A protein surface made largely of loops and polar side chains is hard to grip. Its glutamines, lysines and glutamates are already well served by water, so a binder must replace the hydrogen bonds it displaces while covering what nonpolar surface there is. Such a site was the problem here, on the thiamine biosynthesis protein ThiS from Desulfovibrio, and the binder was a nanobody of 121 residues.

Target sequence: MSEQTYEPAPYGVTVTLEPANETRVMQVKNVQQMLSQLQIRPTTVLVIRDGGLLTPDLKLQHGDKVTVRTVVSSG

Starting nanobody: QVQLVESGGGLVQAGGSLRLSCAASGFTESIIFMHWYRQAPGKEREWVAAIDTDDGETHYADSVKGRFTISRDNAKNTVYLQMNSLKPEDTAVYYCNVLTEDTVSPEDQYWGQGTQVTVSA

Modelled complex:
Amino acid sequence: MSEQTYEPAPYGVTVTLEPANETRVMQVKNVQQMLSQLQIRPTTVLVIRDGGLLTPDLKLQHGDKVTVRTVVSSG
Amino acid sequence: QVQLVESGGGLVQAGGSLRLSCAASGFTESIIFMHWYRQAPGKEREWVAAIDTDDGETHYADSVKGRFTISRDNAKNTVYLQMNSLKPEDTAVYYCNVLTEDTVSPEDQYWGQGTQVTVSA
């Protein structure tokens, strides 16, 4: 695609990346697709909604607020 | 081969109506969102409308809300944009865009060639 600058759609899932604290709105239907669009391997993060961990196949809906947190070493 | 073909553009007077179509073919993955974008000369491509293919929920940019209606014919894998009460500032090339289950980056989104809409005062 030759046009790299286009206005992103302002609807969808609100995604917050930690520890970067970057927030964006994404058009995605499930956790796996969200991580693929972010170019994040699922094993490197926890995906959290309403304090609960989400599995890769879990569906997402417009208006959902999700946090993608980088996995830190225990200890 | 995946193809998106927009049609229905043309020249219309302000206050008039047009209906755009986007026919999608060749997709092996499920399409999850279908969008319309537009680009006026010298401006970046801006989002206009979207439809969620699962529940049919629609979303619109504030500048077109109440005037434009996005719809989909699932049997034909075709999305439409009904544009009413057209204004000269709606003049642009309109692009169809789809996201599939396997879209892995914004650059991998599927776009059509575009259809020109020109609204004269």
């Amino acid at each position: 695609m030759s046009e790299q600058t286009y206005e992103p759609a302002p609807y969808g899932v609100t995604v917050t990346l930690e520890p970067a604290n970057e927030t964006r709105v994404m058009q995605v239907k499930n956790v796996q697709q969200m991580l693929s669009q972010l170019q994040i391997r699922p094993t490197t993060v926890l995906v959290i909604r309403d304090g609960g961990l989400l599995t890769p196949d879990l569906k997402l809906q417009h208006g959902d607020k999700v946090t993608v947190r980088t996995v830190v070493s225990s200890g | 081969q995946v193809q998106l073909v927009e049609s229905g553009g043309g020249l219309v007077q302000a206050g008039g109506s047009l209906r755009l179509s986007c026919a999608a073919s060749g997709f092996t993955e499920s399409i999850i969102f279908m969008h319309w974008y537009r680009q006026a000369p010298g401006k970046e491509r801006e989002w206009v409308a979207a439809i969620d293919t699962d529940d049919g929920e629609t979303h619109y940019a504030d500048s077109v809300k109440g005037r434009f209606t996005i719809s989909r014919d699932n049997a034909k894998n075709t999305v439409y944009l009904q544009m009413n009460s057209l204004k000269p500032e709606d003049t642009a090339v309109y692009y169809c865009n789809v996201l599939t289950e396997d879209t892995v980056s914004p650059e991998d989104q599927y776009w059509g060639q575009g259809t020109q809409v020109t609204v004269s005062a």

All structures and outcomes described here came from computation, and none was measured in an experiment. Residues are numbered sequentially along each chain, without an antibody numbering scheme.

In the starting model, the nanobody's framework residues Tyr37, Arg45 and Trp111 met target Tyr6, while Phe33, His35, Trp47, Ala50 and His59 gathered around target Tyr11. Each candidate was made from the parent sequence, meaning the best design up to that point, and compared with it.

## Candidate 1: positions 54 and 99

Asp54Asn/Leu99Tyr was predicted to make a poorer binder than the parent sequence. In the parent, Asp54 in CDR2 formed a salt bridge with target Lys29, and Leu99 in CDR3 rested against target Gln27. Asparagine removed the charge and tyrosine added bulk. Either could have hurt, but the variant could not be placed reliably on the target, and it was dropped.

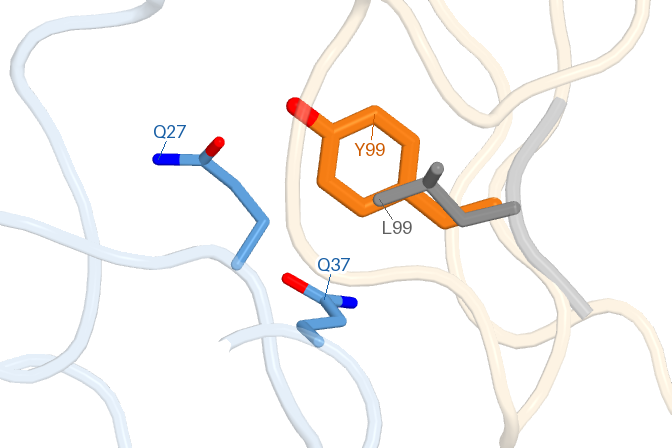
Leu99Tyr near target Gln27 and Gln37, with the variant laid onto the parent's pose, the old side chain in gray, the new one in orange and target residues in blue. The close-ups each come from a single predicted structure, whose polar contacts are dashed; the description keeps to bonds found in a majority of the models.

## Candidate 2: positions 52 and 99

The Asp52Thr/Leu99Tyr variant was a weaker binder in the prediction and was discarded. Asp52 in CDR2 had also paired with target Lys29, a salt bridge that threonine cannot make. No dependable pose emerged. The shared Tyr99 was a suspect, although both candidates carrying it had also lost an acid.

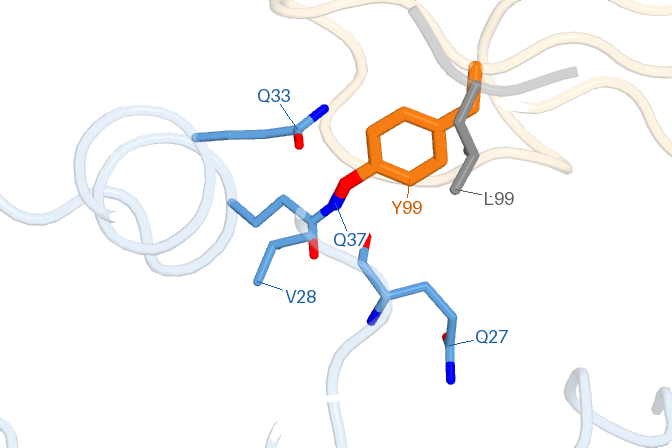
Leu99Tyr beside target Gln27, Val28, Gln33 and Gln37.

## Candidate 3: positions 103 and 109

With Thr103Asp/Gln109Arg, the modelled binder appeared to hold the target about as tightly, so the parent stayed. In CDR3, Asp103 only grazed target Gln37, as threonine had. Gln109 had hydrogen-bonded to target Tyr6, whereas Arg109 found no lasting partner, suggesting that this bond was dispensable.

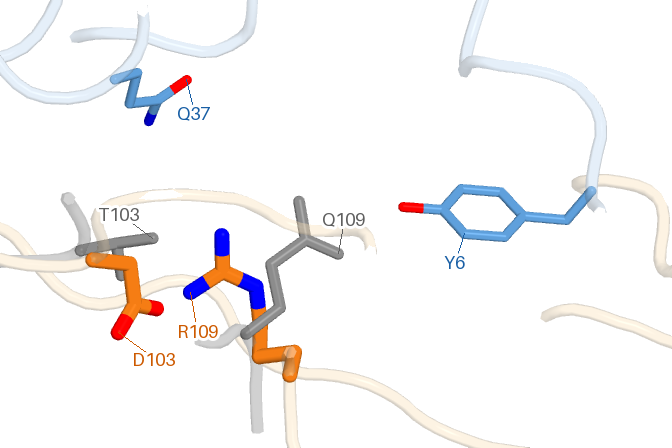
Gln109Arg and Thr103Asp with target Tyr6 and Gln37.

## Candidate 4: positions 33 and 106

Phe33Leu/Pro106Val likely gave a poorer binder, by the computed comparison, and was rejected. Phe33 in CDR1 had lain against target Tyr11, Gln27 and Lys29, while Pro106 in CDR3 only brushed the target. The variant's placement was uncertain. Leucine may have lacked the broad face needed to span those residues, though losing proline could also have loosened CDR3.

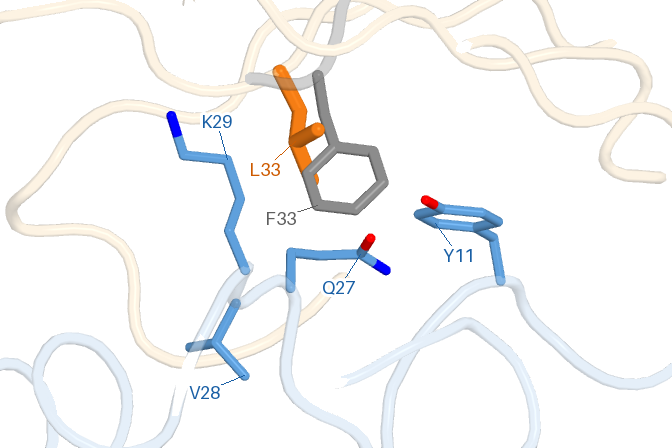
Phe33Leu among target Tyr11, Gln27, Val28 and Lys29.

## Candidate 5: positions 52, 105 and 109

The Asp52Glu/Ser105Leu/Gln109Arg variant was a stronger predicted binder and became the parent sequence. Glu52 kept the salt bridge to target Lys29 with a longer reach. Arg109 now lay against target Tyr6, a pairing that suits a flat, cationic group and an aromatic ring. In CDR3, Leu105 had no regular contact where serine had skimmed target Gln37. Binder Trp47 also gained a backbone hydrogen bond to target Glu7. No single mutation could be credited.

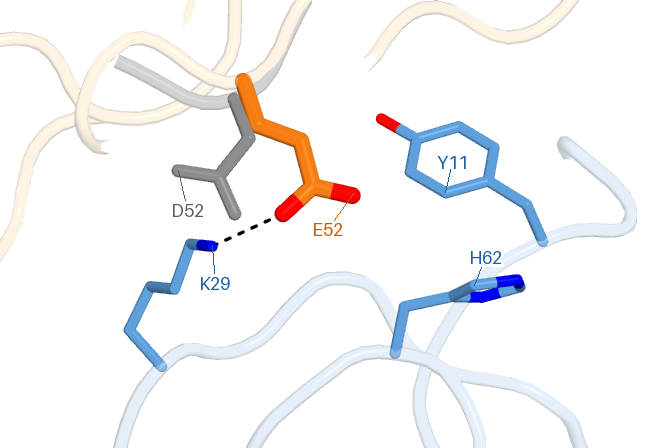
Asp52Glu with target Tyr11, Lys29 and His62.

## Candidate 6: positions 52 and 99

With Glu52Asp/Leu99Ala, the binder was computed to bind less tightly, and the parent was kept. Asp52 still paired with target Lys29, but Ala99 lost leucine's light touch on target Gln27 and Gln37. Binder Val104 and Leu105 settled against that same Gln37, while Phe33 left target Val28, Glu44 left target Tyr6 and Trp47 lost its new hydrogen bond. The binder seemed to have shifted, and keeping the salt bridge was not enough.

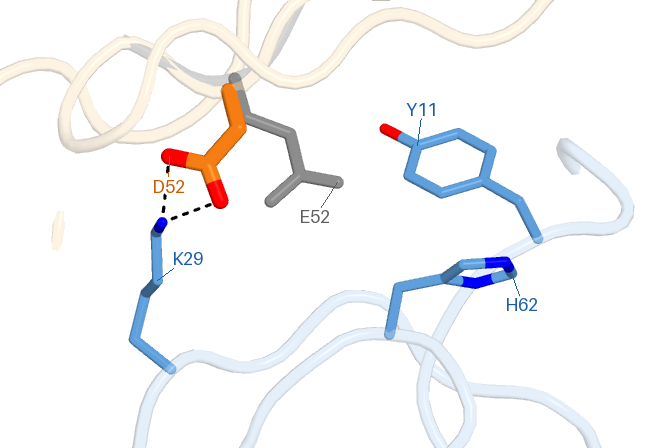
Glu52Asp near target Tyr11, Lys29 and His62.

## Candidate 7: positions 52, 99 and 109

Glu52Asp/Leu99Asn/Arg109Gln was expected to be a poorer binder and was set aside. It shortened the acid facing target Lys29, removed the arginine lying on target Tyr6 and put a polar amide near target Gln27. With no trustworthy pose, the contacts could not separate these effects.

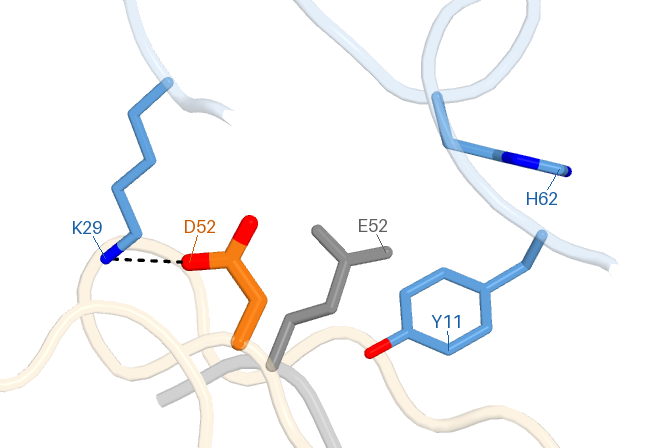
Glu52Asp shown with target Lys29, Tyr11 and His62.

## Candidate 8: positions 33 and 104

The Phe33Tyr/Val104Pro variant was modelled as a weaker binder and was not retained. Phe33 had contacted target Tyr11, Gln27, Val28 and Lys29, and Val104 in CDR3 had skirted target Ser36 and Gln37. The model did not settle on a binding mode. An added hydroxyl may have fitted badly at position 33, or proline may have bent CDR3 unfavorably.

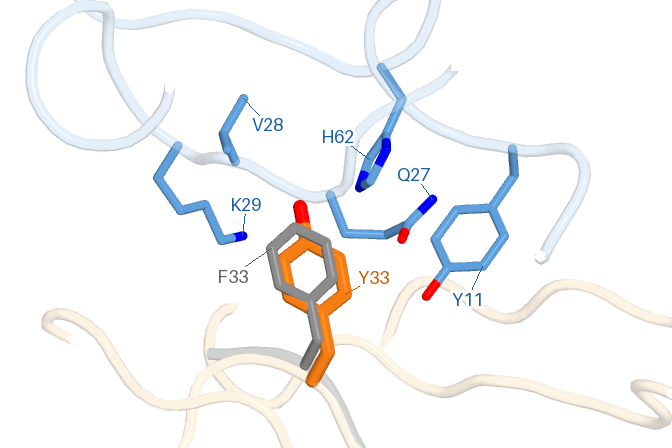
Phe33Tyr amid target Tyr11, Gln27, Val28, Lys29 and His62.

## Candidate 9: positions 33 and 109

With Phe33Tyr/Arg109Gln, the binder appeared in the prediction to bind far less tightly, leaving the parent in place. Besides altering the ring beside target Tyr11, this removed the arginine from target Tyr6. No convincing pose was found. Tyr33 had now fared badly alongside different mutations, strengthening the suspicion that this spot preferred a plain phenyl ring.

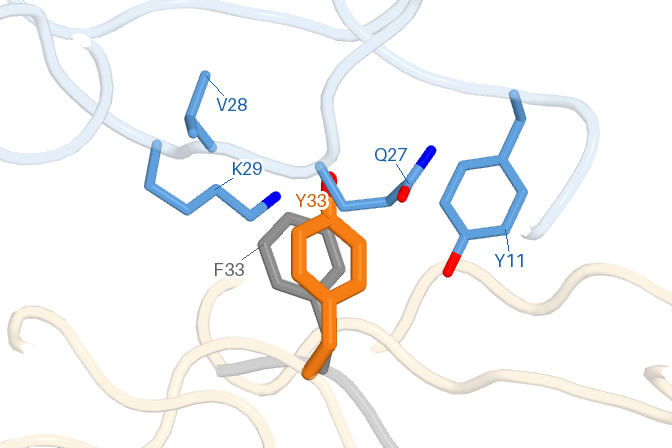
Phe33Tyr with target Tyr11, Gln27, Val28 and Lys29.

## Candidate 10: positions 52 and 106

Glu52Gln/Pro106His was predicted to make a better binder and became the parent sequence. Gln52 gave up the salt bridge to target Lys29 without finding another steady contact. His106 just reached target Arg24, where proline had rested on target Gln37.

The surroundings changed too. Binder Phe33 and Asp54 let go of target Lys29, and Glu101 in CDR3 took it up. Binder Ile32 gained contact with target Gln33, and Glu46 with target Glu7. The gain plausibly came from this rearrangement, since the mutated side chains themselves touched so little.

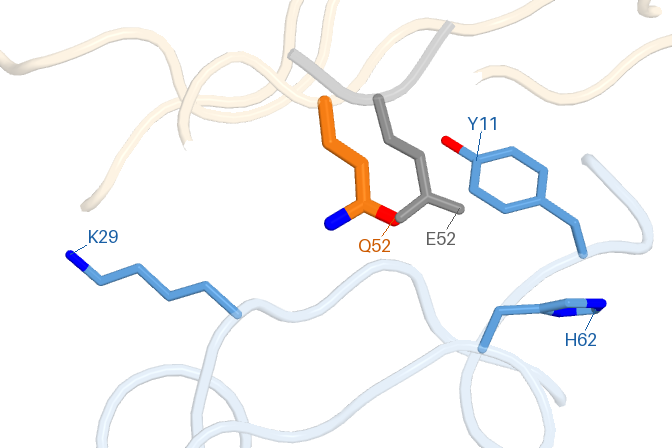
Glu52Gln near target Tyr11, Lys29 and His62.

## Candidate 11: positions 101, 104 and 105

The Glu101Phe/Val104Tyr/Leu105Met variant was a much weaker binder by prediction and was discarded. In the parent's CDR3, Glu101 formed a salt bridge with target Lys29, Val104 leaned on target Gln39, and Leu105 lay against target Arg24 while hydrogen-bonding backbone to backbone with target Gln37. The variant had no reliable pose. Losing the lysine's partner and crowding the loop were both plausible causes.

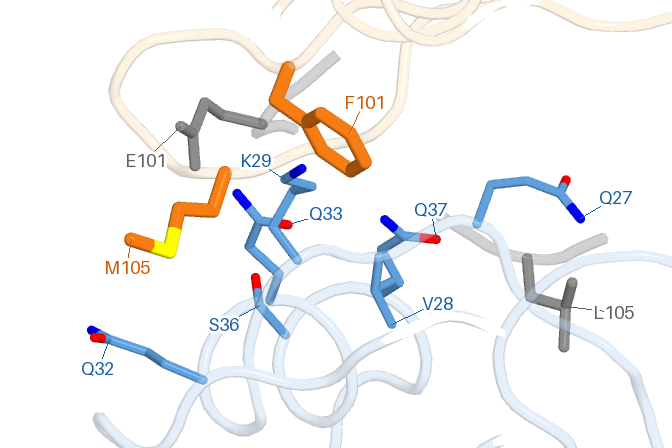
Glu101Phe and Leu105Met with target residues including Lys29, Gln33 and Gln37.

## Candidate 12: positions 50 and 108

With Ala50Leu/Asp108Leu, the modelled binder appeared to bind far less tightly, and the parent stood. Ala50 in CDR2 had sat against target Tyr11, whereas Asp108 in CDR3 had no consistent partner. Although the variant's position was unresolved, leucine at 50 may have filled space that the tyrosine needed.

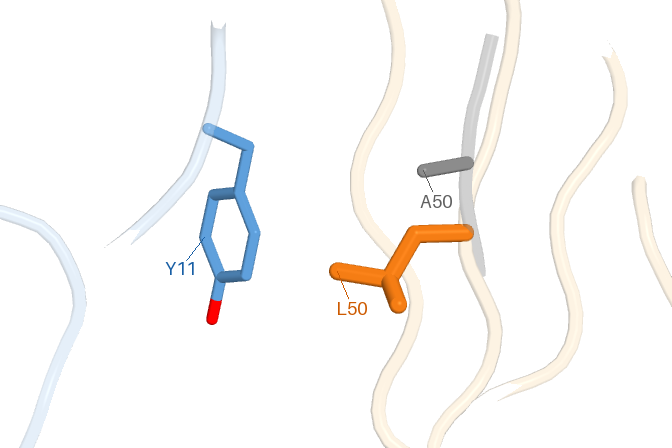
Ala50Leu next to target Tyr11.

## Candidate 13: positions 55, 59 and 99

Asp55Asn/His59Tyr/Leu99Asn was computed to be a far poorer binder and was dropped. In CDR2, it neutralized an acid paired with target Lys59 and enlarged a ring that touched target Tyr11 and His62. It also made the side chain against target Gln27 polar. Without a credible pose, the loss could not be assigned.

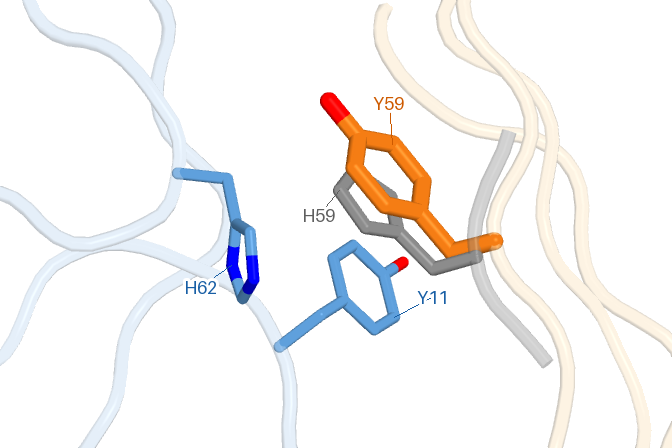
His59Tyr beside target Tyr11 and His62.

## Candidate 14: positions 101 and 103

The Glu101Thr/Thr103Gln variant was a much weaker predicted binder and was rejected. Its placement was also doubtful. Thr103 had only glanced off target Gln37, so the likelier cause was the loss of Glu101, whose salt bridge to target Lys29 a short, neutral threonine could not replace.

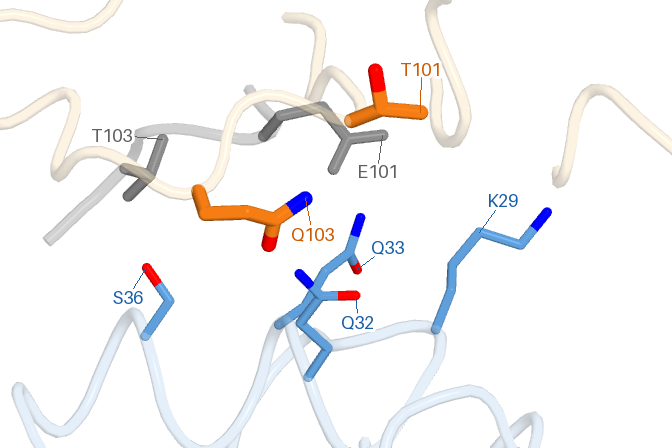
Glu101Thr and Thr103Gln near target Lys29, Gln32, Gln33 and Ser36.

## Candidate 15: positions 32 and 99

With Ile32Thr/Leu99Ile, the binder was predicted to bind more tightly, and it became the parent sequence. Ile32 in CDR1 had simply rested against target Gln33. Thr32 kept that contact, added a hydrogen bond to it and also touched target Lys29. Ile99 preserved the contact with target Gln27, and neighboring Thr100 gained a backbone hydrogen bond to target Gln33. Satisfying that glutamine's amide probably helped, though neither mutation was tested alone.

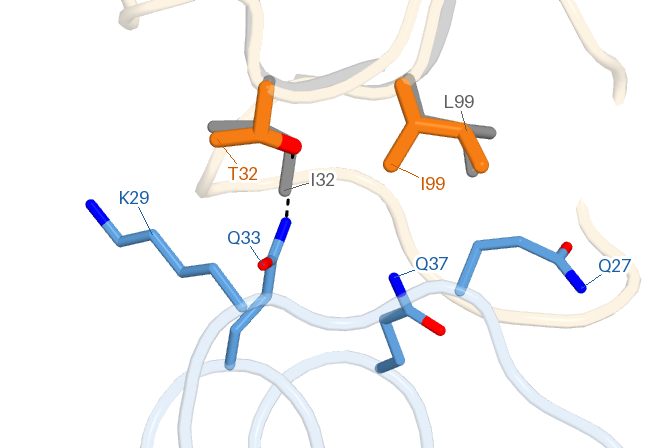
Ile32Thr and Leu99Ile with target Gln27, Lys29, Gln33 and Gln37.

## Candidate 16: positions 100, 103 and 105

Thr100Leu/Thr103Tyr/Leu105Tyr was expected to make a poorer binder and was not kept. Leu100 retained the backbone hydrogen bond to target Gln33, and Tyr103 made fuller contact with target Gln37. However, Tyr105 lost leucine's contacts with target Arg24, Met26 and Gln37, including the backbone hydrogen bond. That loss apparently outweighed the gain.

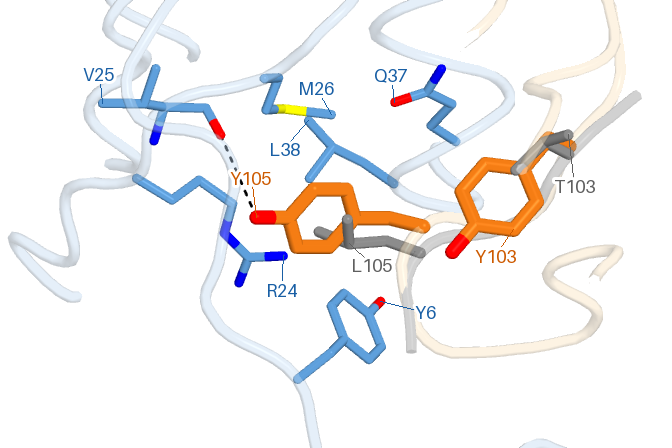
Leu105Tyr and Thr103Tyr with target residues including Arg24, Met26 and Gln37.

## Candidate 17: positions 32, 50 and 100

The Thr32Leu/Ala50Val/Thr100Ile variant was a far weaker binder in the model, so the parent remained. No firm pose was obtained. Leu32 lacked the hydroxyl that had suited target Gln33, and Val50, like leucine before it, may have crowded target Tyr11. Position 100 had bonded to target Gln33 through its backbone, making isoleucine's effect harder to judge.

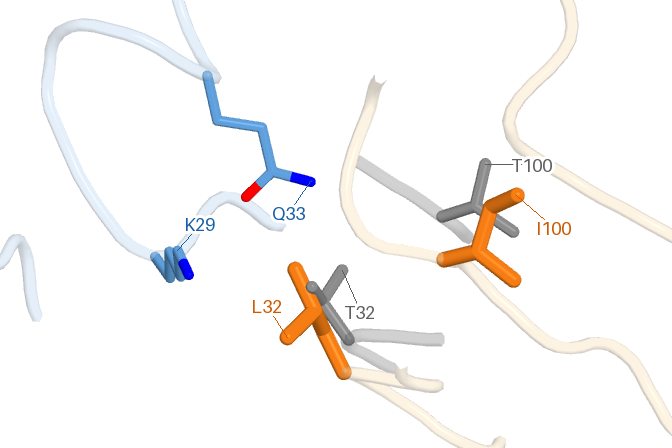
Thr32Leu and Thr100Ile near target Lys29 and Gln33.

## Candidate 18: positions 33, 59 and 104

With Phe33Leu/His59Tyr/Val104Leu, the binder was computed to bind much less tightly and was discarded. Phe33 and His59 had both bordered target Tyr11, and Val104 had touched target Gln39. The variant could not be positioned with confidence, but reshaping the tyrosine's surroundings in two places may have spoiled the fit.

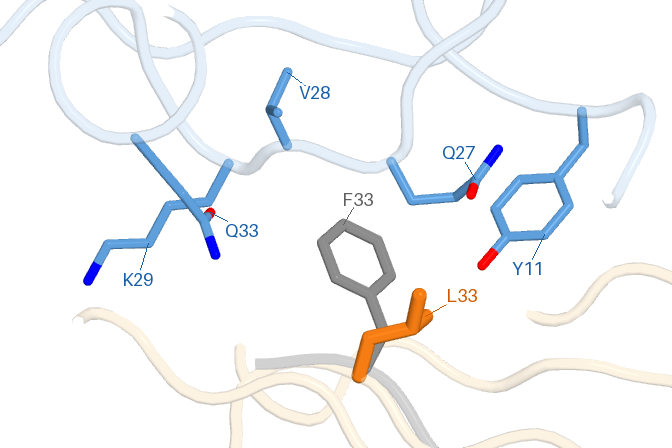
Phe33Leu, with the variant laid onto the parent's pose, near target Tyr11, Gln27, Val28, Lys29 and Gln33.

## What this target wants from a binder

The best design was candidate 15, carrying Ile32Thr/Asp52Gln/Leu99Ile/Ser105Leu/Pro106His/Gln109Arg relative to the start. It was predicted to bind far better than the starting nanobody, with a moderately confident interface.

Final nanobody: QVQLVESGGGLVQAGGSLRLSCAASGFTESITFMHWYRQAPGKEREWVAAIQTDDGETHYADSVKGRFTISRDNAKNTVYLQMNSLKPEDTAVYYCNVITEDTVLHEDRYWGQGTQVTVSA

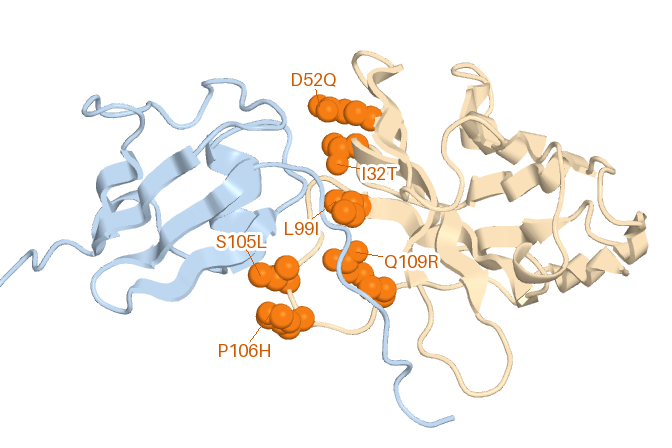
The whole final complex, with the target in pale blue, the binder in pale orange and side chains that differ from the start as orange spheres.

The predictions favored a close fit around the target's two exposed tyrosines. Target Tyr11 was held by binder Phe33, Trp47, His59, a small Ala50 and a hydrogen bond from His35. Target Tyr6 met binder Tyr37, Glu44, Arg45, Arg109 and Trp111, with Arg45 and Trp47 also bonding to neighboring target Glu7 through the backbone.

Along the polar part of the site, they favored a small hydrogen-bonding residue at binder position 32 for target Gln33, and leucine or isoleucine at 99 for target Gln27. Leucine at 105 came to cover target Arg24, Met26 and Gln37. Acids suited the target's lysines, with Glu101 finally serving Lys29 and Asp54 serving Lys59, while position 52 could be neutral.

The predictions disfavored replacing Phe33 or His59, enlarging Ala50, removing the charge of Glu101 once it had paired with the lysine, and putting tyrosine, alanine or asparagine at 99 or tyrosine at 105. Because mutations always came in groups, each of these preferences remained an inference.